# Design review of a minibinder against UDP-N-acetylmuramoylalanine--D-glutamate ligase

The target is UDP-N-acetylmuramoylalanine--D-glutamate ligase.

Target sequence: MRPIIEFCVSNLGHGTEALKNKLEQNPGYDVIEYTCLGNCNQCRFEPFAMVNGEVVAADSPEELEAAIDSKIKELEAWDNLEID

Starting binder: RRRRIKRMARRSKKLIDEIFDRIMRILDEFEGEETAAIKRRVRIRKSQIRRSTMEAFLLLLLQ

Predicted complex (target, then binder):
């Protein structure tokens, strides 16, 4: 399943615009930009995104990128899990 | 017991996939940004349910 990565327009000012543009280049990701994701307090204070509906936040865009990558790998592990 | 739990896990995963595939086929008959947003939410919900279901079966296997 293609991960859905959502960014808030208000949060792009915390340096997430370059990260969003980078992730948009990956055809395996579904990157969406919204005016507001309903997390206005998070939007004001730190870089964040949502990955398959889960909030991922970090102290910097670089740390956010790493956190998003880890979340995607976690989700892929769950999707690939076989109980045999 | 472990074999039965494993069979139930496989059947549940397959059933979840079949239900959501049917929902997506219905939604594919509509166009527009509102429908695209609904499809994204459906994909997210499917992923959440699959994960929760597998977590429950893993917990049963640990007993």
């Amino acid at each position: 399943m293609r991960p859905i990565i959502e960014f808030c327009v208000s949060n792009l000012g915390h340096g997430t615009e370059a990260l969003k543009n980078k992730l948009e280049q990956n055809p395996g990701y579904d990157v969406i930009e919204y005016t507001c994701l309903g997390n206005c307090n998070q939007c004001r204070f730190e870089p964040f995104a949502m990955v398959n509906g889960e909030v991922v936040a970090a102290d910097s865009p670089e740390e956010l990128e790493a956190a998003i990558d880890s979340k995607i790998k976690e989700l892929e592990a769950w999707d690939n899990l076989e109980i045999d | 017991r472990r074999r039965r739990i494993k069979r139930m896990a496989r059947r549940s995963k397959k059933l979840i996939d079949e239900i959501f595939d049917r929902i997506m086929r219905i939604l594919d008959e509509f166009e527009g940004e509102e429908t695209a947003a609904i499809k994204r939410r459906v994909r997210i919900r499917k992923s959440q349910i699959r994960r929760s279901t597998m977590e429950a079966f893993l917990l049963l296997l640990l007993q």

All structures and outcomes here are computed predictions, untested by experiment.

1. Together, the binder swaps p.Arg10Phe, p.Ile44Met and p.Phe57Glu are predicted to render the binder far less potent than its parent, the best design so far. In the parent, Arg10 forms a salt bridge with target Asp84, Ile44 rests against target Ile4 and Asn52, and Phe57 grazes target Ile83. The variant has no reliable modelled placement, and no single swap can be blamed.

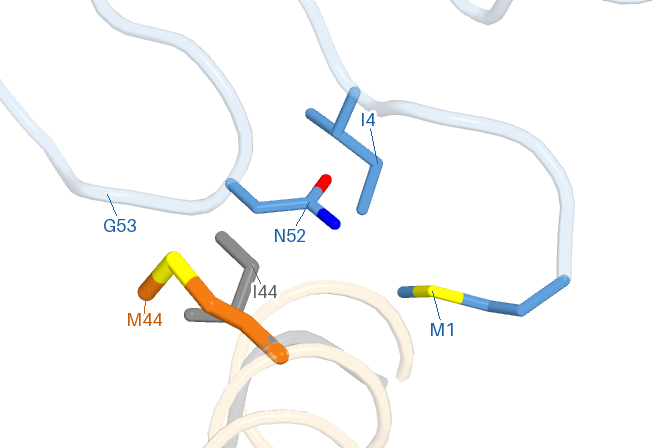
The p.Ile44Met swap, overlaid on the parent's pose near target Ile4 and Asn52, with the old side chain gray, the new one orange and target residues blue. Each close-up shows one of several predicted models, with close polar atoms joined by dashes; the text follows the consensus of the predictions, so the two can differ.

2. The p.Lys13Tyr, p.Gln48Thr and p.Arg51Tyr variant shows greatly reduced predicted binding. The parent's Lys13 pairs with target Glu82 and its Arg51 with target Glu54 and Glu74, while Gln48 only brushes target Asn52. Removing positive charges that face these acids may explain why no convincing complex emerges.

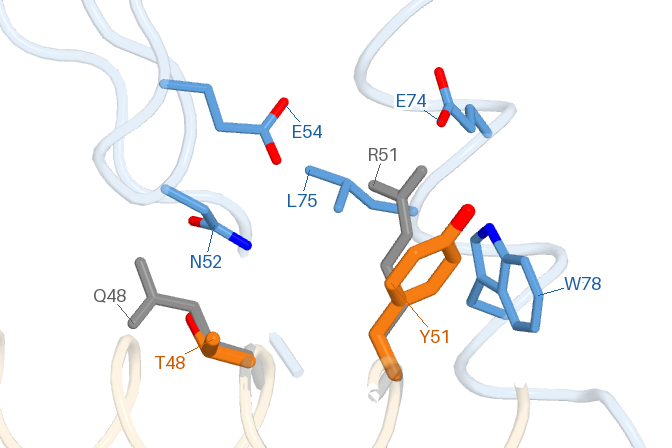
The p.Arg51Tyr and p.Gln48Thr swaps, overlaid on the parent's pose near target Asn52, Glu54, Glu74 and Trp78.

3. If p.Glu55Lys is made, the binder is expected to bind about equally well. Either side chain lies against target Trp78. Binder Arg51 gains contact with target Leu75 and leaves the like-charged Lys71, but loses its bridge to Glu74; binder Lys13 loses a hydrogen bond to target Asp79. These shifts may cancel, and the swap is not kept.

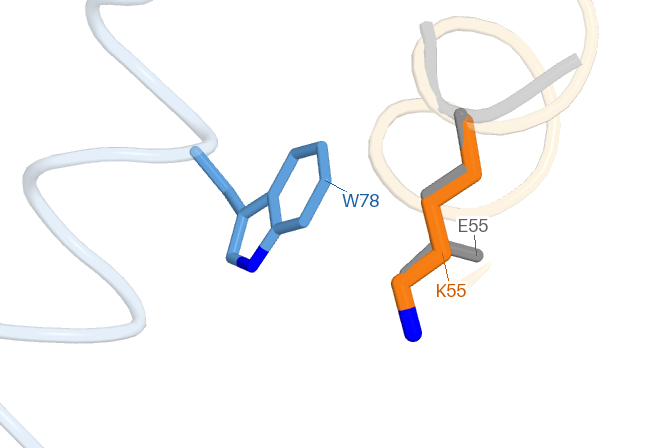
The p.Glu55Lys swap beside target Trp78.

4. The p.Arg40Pro swap renders the binder far less potent in the prediction. Arg40, in the binder's second helix, lies across target strand residues Ile4 and Ile32. Proline lacks both that reach and a backbone amide hydrogen, so it may distort the helix as well as shed contacts. The variant cannot be placed with confidence.

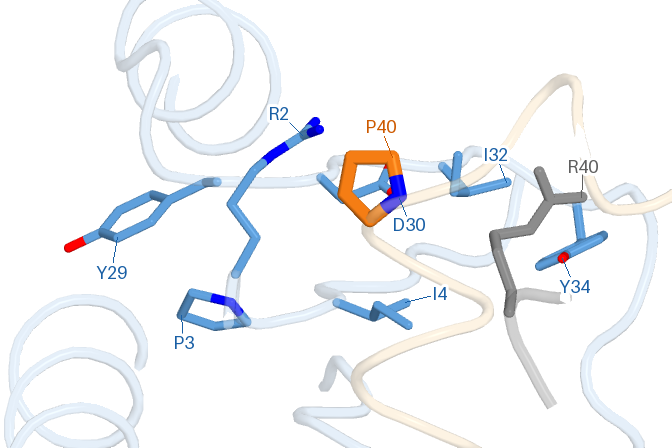
The p.Arg40Pro swap, overlaid on the parent's pose near target Ile4, Asp30 and Ile32.

5. The p.Ile44Leu, p.Arg51Trp and p.Met54Phe variant shows sharply reduced predicted binding. In the parent, Ile44 meets target Ile4, Arg51 bridges target Glu54 and Glu74, and Met54 nestles against target Trp78 and Leu81. Lost charge or aromatic crowding could be responsible, but there is no dependable structure to check.

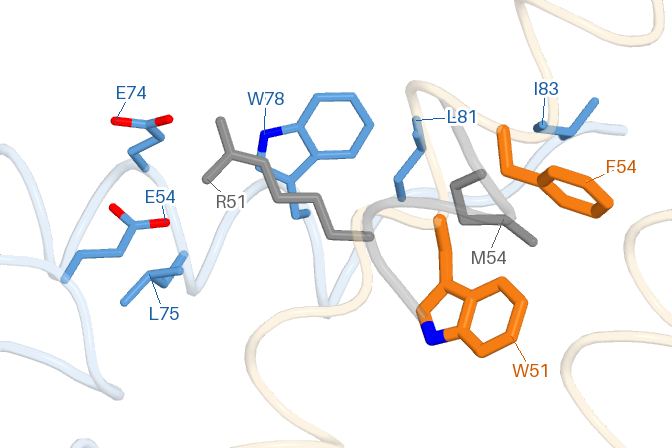
The p.Arg51Trp and p.Met54Phe swaps, overlaid on the parent's pose near target Glu54, Glu74, Trp78 and Leu81.

6. If p.Arg51Lys, p.Glu55Lys and p.Leu58Val are made, the binder is expected to bind better, and this variant becomes the parent. Lys51 preserves the bridges to target Glu54 and Glu74, and both new lysines lean on target Trp78. The smaller Val58 only skims target Trp78, Leu81 and Ile83, while binder Ser47 and Leu61 gain contact with target Asn52 and Ile83, respectively. The helix may seat better, though no swap alone earns the credit.

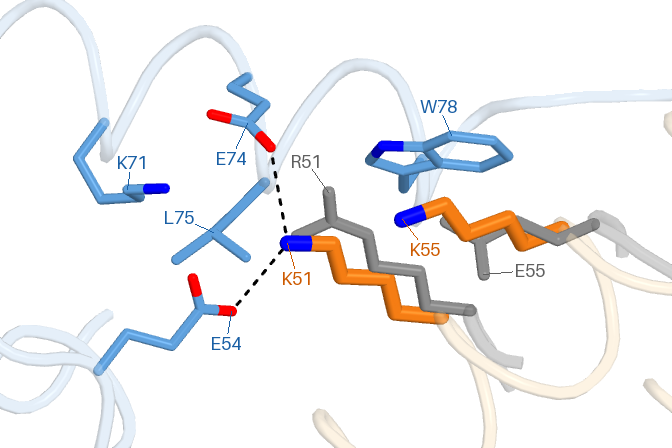
The p.Arg51Lys and p.Glu55Lys swaps near target Glu54, Lys71, Glu74 and Trp78.

7. The p.Arg1Ser swap is predicted to render the binder more potent, and it is carried forward. Neither residue at the binder's amino terminus touches the target steadily, and binder Met54 loses contact with target Leu81. The contacts do not explain the gain.

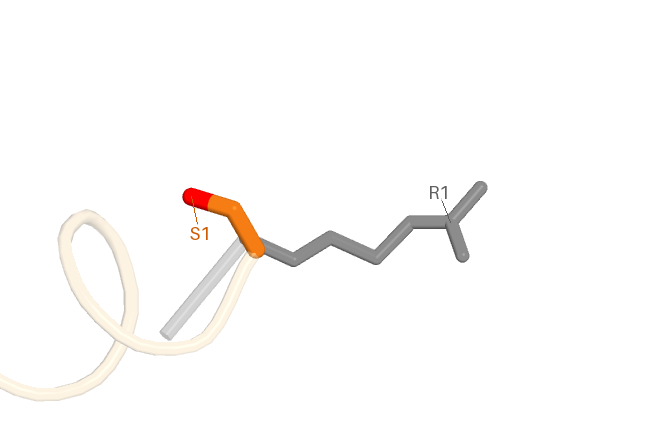
The p.Arg1Ser swap, with no target residue near enough to draw.

8. The p.Arg50Lys variant shows essentially unchanged predicted binding, so the parent stays. Lysine keeps the salt bridge to target Asp79 but trades a backbone hydrogen bond for packing, and binder Met54 regains target Leu81. The two basic side chains seem interchangeable here.

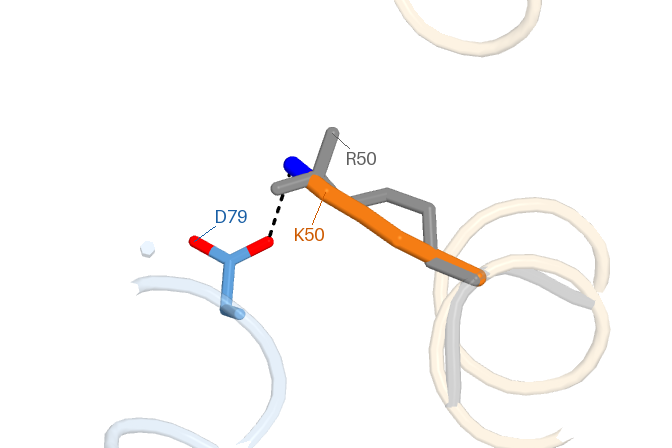
The p.Arg50Lys swap beside target Asp79.

9. If p.Arg10Trp, p.Arg41Lys and p.Lys55Asp are made, the binder is expected to bind far worse. The parent's Arg10 grazes target Ile83, its Arg41 pairs with target Glu6, and its Lys55 lies on target Trp78. A short, negative aspartate may suit this acidic region poorly, but the variant's placement is uncertain and any of the swaps could contribute.

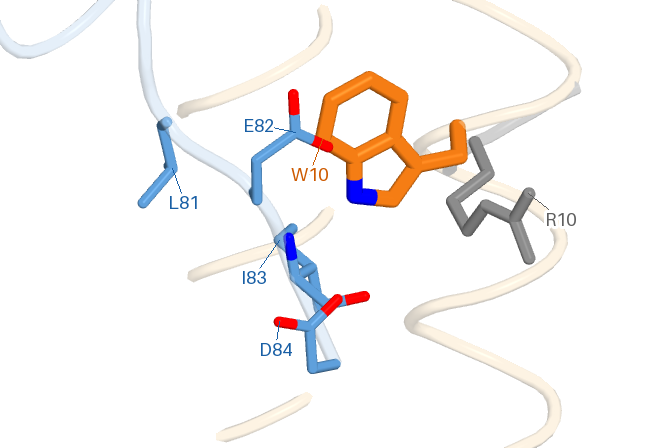
The p.Arg10Trp swap, overlaid on the parent's pose near target Glu82, Ile83 and Asp84.

10. The reversion p.Lys55Glu lowers the binder's predicted potency. Glutamate still rests on target Trp78, and binder Ser47 gains contact with target Met1, so lost packing is not the evident cause. The target's acidic end may disfavor negative charge, but any such effect depends on context, since the opposite swap is neutral in variant 3.

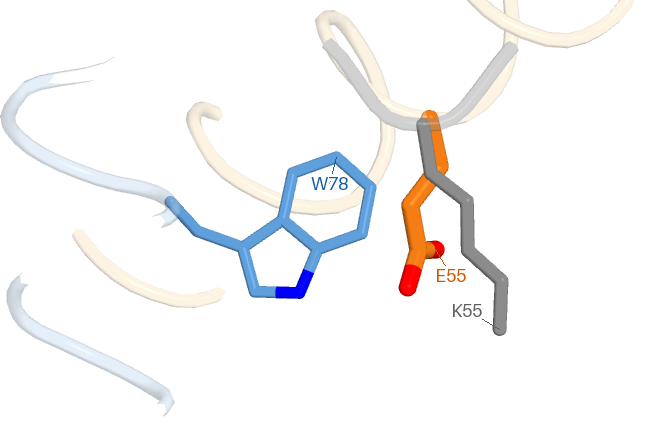
The p.Lys55Glu swap beside target Trp78.

11. The p.Asp17Arg, p.Thr35Ala and p.Arg50Leu variant shows improved predicted binding and becomes the parent. Where Asp17 makes no steady contact, Arg17 reaches from the first helix to target Asp79, taking over Arg50's salt bridge and backbone hydrogen bond. Leu50 settles against the same aspartate, binder Met54 regains target Leu81, and position 35 stays off the interface. Engaging Asp79 from both helices plausibly helps, although no swap is isolated.

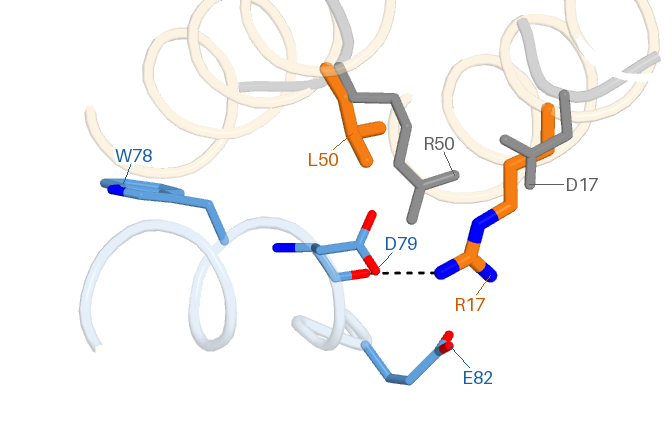
The p.Arg50Leu and p.Asp17Arg swaps near target Trp78, Asp79 and Glu82.

12. With p.Ser47Gln, p.Lys51Asn and p.Leu61Tyr, the binder is expected to bind much worse. In the parent, Ser47 hydrogen-bonds to target Asn52, Lys51 bridges target Glu54 and Glu74, and Leu61 meets target Ile83. Asparagine cannot form those bridges, and the other two replacements may be too large, though no trustworthy complex confirms this.

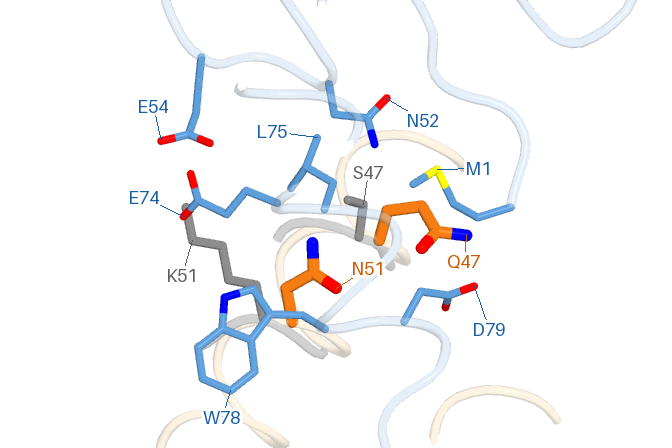
The p.Lys51Asn and p.Ser47Gln swaps near target Asn52, Glu54, Glu74 and Trp78.

13. Combining p.Arg10Tyr, p.Lys13Val and p.Gln48Thr renders the binder far less potent in the model, with no well-defined binding mode. The parent's Arg10 hydrogen-bonds to the target backbone at Ile83; its Lys13 does so at Asp79 and Leu81 and pairs with target Glu82. Binder Gln48 is peripheral. Losing this hold on the target's tail is a likely cause.

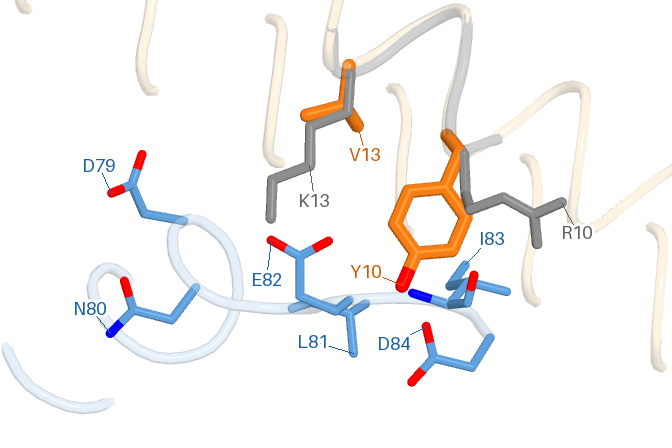
The p.Lys13Val and p.Arg10Tyr swaps, overlaid on the parent's pose near target Asp79, Leu81, Glu82 and Ile83.

14. The p.Lys6Tyr, p.Lys51Tyr and p.Val58Leu variant shows greatly reduced computed binding and cannot be reliably positioned. The parent's Lys6 lies along target Ile83 and Asp84, while Leu58 merely restores the starting residue. Losing Lys51's bridges to target Glu54 and Glu74 is a plausible but unproven cause.

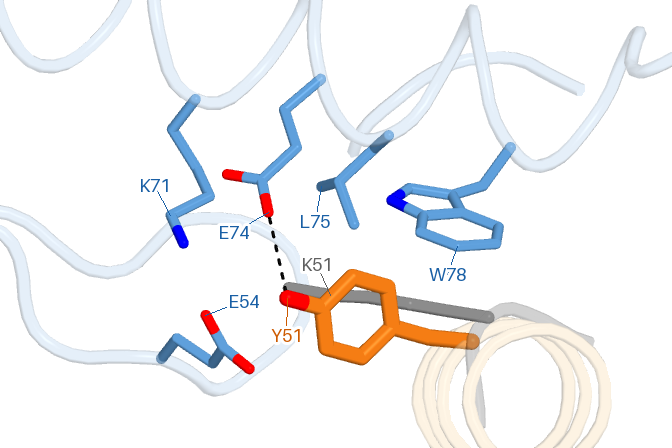
The p.Lys51Tyr swap near target Glu54, Glu74 and Trp78.

15. If p.Lys6Tyr, p.Leu50Val and p.Lys55Arg are made, the binder is expected to bind worse. Tyr6 keeps the packing but loses the hydrogen bond to target Asp84's backbone, Val50 scarcely reaches target Asp79, and Arg55 stays on target Trp78. Binder Arg10 also loses its hydrogen bond to target Ile83, and Lys13 its bridge to target Glu82, suggesting a looser grip on the tail.

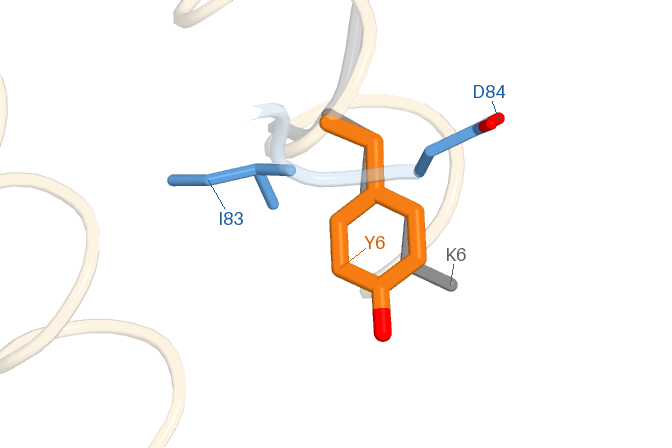
The p.Lys6Tyr swap beside target Ile83 and Asp84.

16. Together, p.Arg40Lys, p.Lys51Asn and p.Lys55His are predicted to render the binder far less potent. Lys40 keeps its packing and adds a salt bridge to target Asp30, and binder Asn51, His55 and Val58 all contact target Trp78. However, the bridges to target Glu54 and Glu74 disappear, which may outweigh the gains.

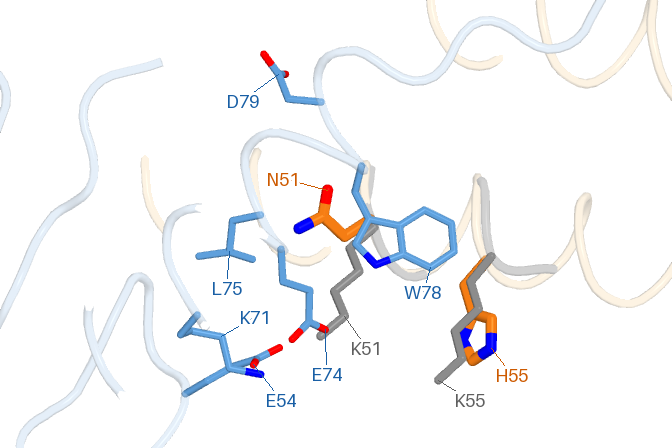
The p.Lys51Asn and p.Lys55His swaps near target Glu54, Glu74 and Trp78.

The best design is variant 11, which carries p.Arg1Ser, p.Asp17Arg, p.Thr35Ala, p.Arg50Leu, p.Arg51Lys, p.Glu55Lys and p.Leu58Val. It is predicted to bind far better than the starting binder, through a confidently modelled interface.

Final binder: SRRRIKRMARRSKKLIREIFDRIMRILDEFEGEEAAAIKRRVRIRKSQILKSTMKAFVLLLLQ

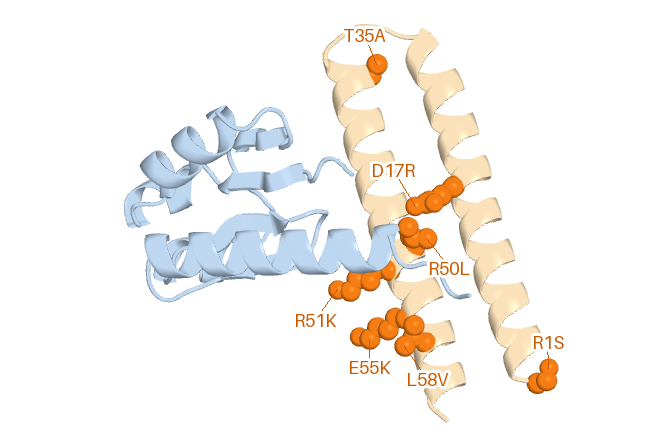
The whole final complex, with the target pale blue, the binder pale orange and side chains that differ from the start as orange spheres.

The predictions favor a binder that meets this target's acids with long, basic side chains. On the binder's first helix, Lys6, Arg10, Lys13 and Arg17 hold the target's tail, from Asp79 to Asp84, through backbone hydrogen bonds and salt bridges. On the second, Lys51 pairs with target Glu54 and Glu74, Arg41 with target Glu6, and Arg43 with target Asp30.

The favored packing is largely aliphatic: binder Arg40 and Ile44 cover target Ile4, while binder Leu50, Met54, Lys55 and Leu61 line the target from Trp78 to Ile83. The binder's small, polar Ser47 fits against target Asn52.

The predictions disfavor proline at binder position 40 and, in the improved background, glutamate at 55. Every variant that removes the positive charge at 13 or 51, or introduces phenylalanine, tyrosine or tryptophan at the interface, also fares worse, although those warnings rest on combined swaps.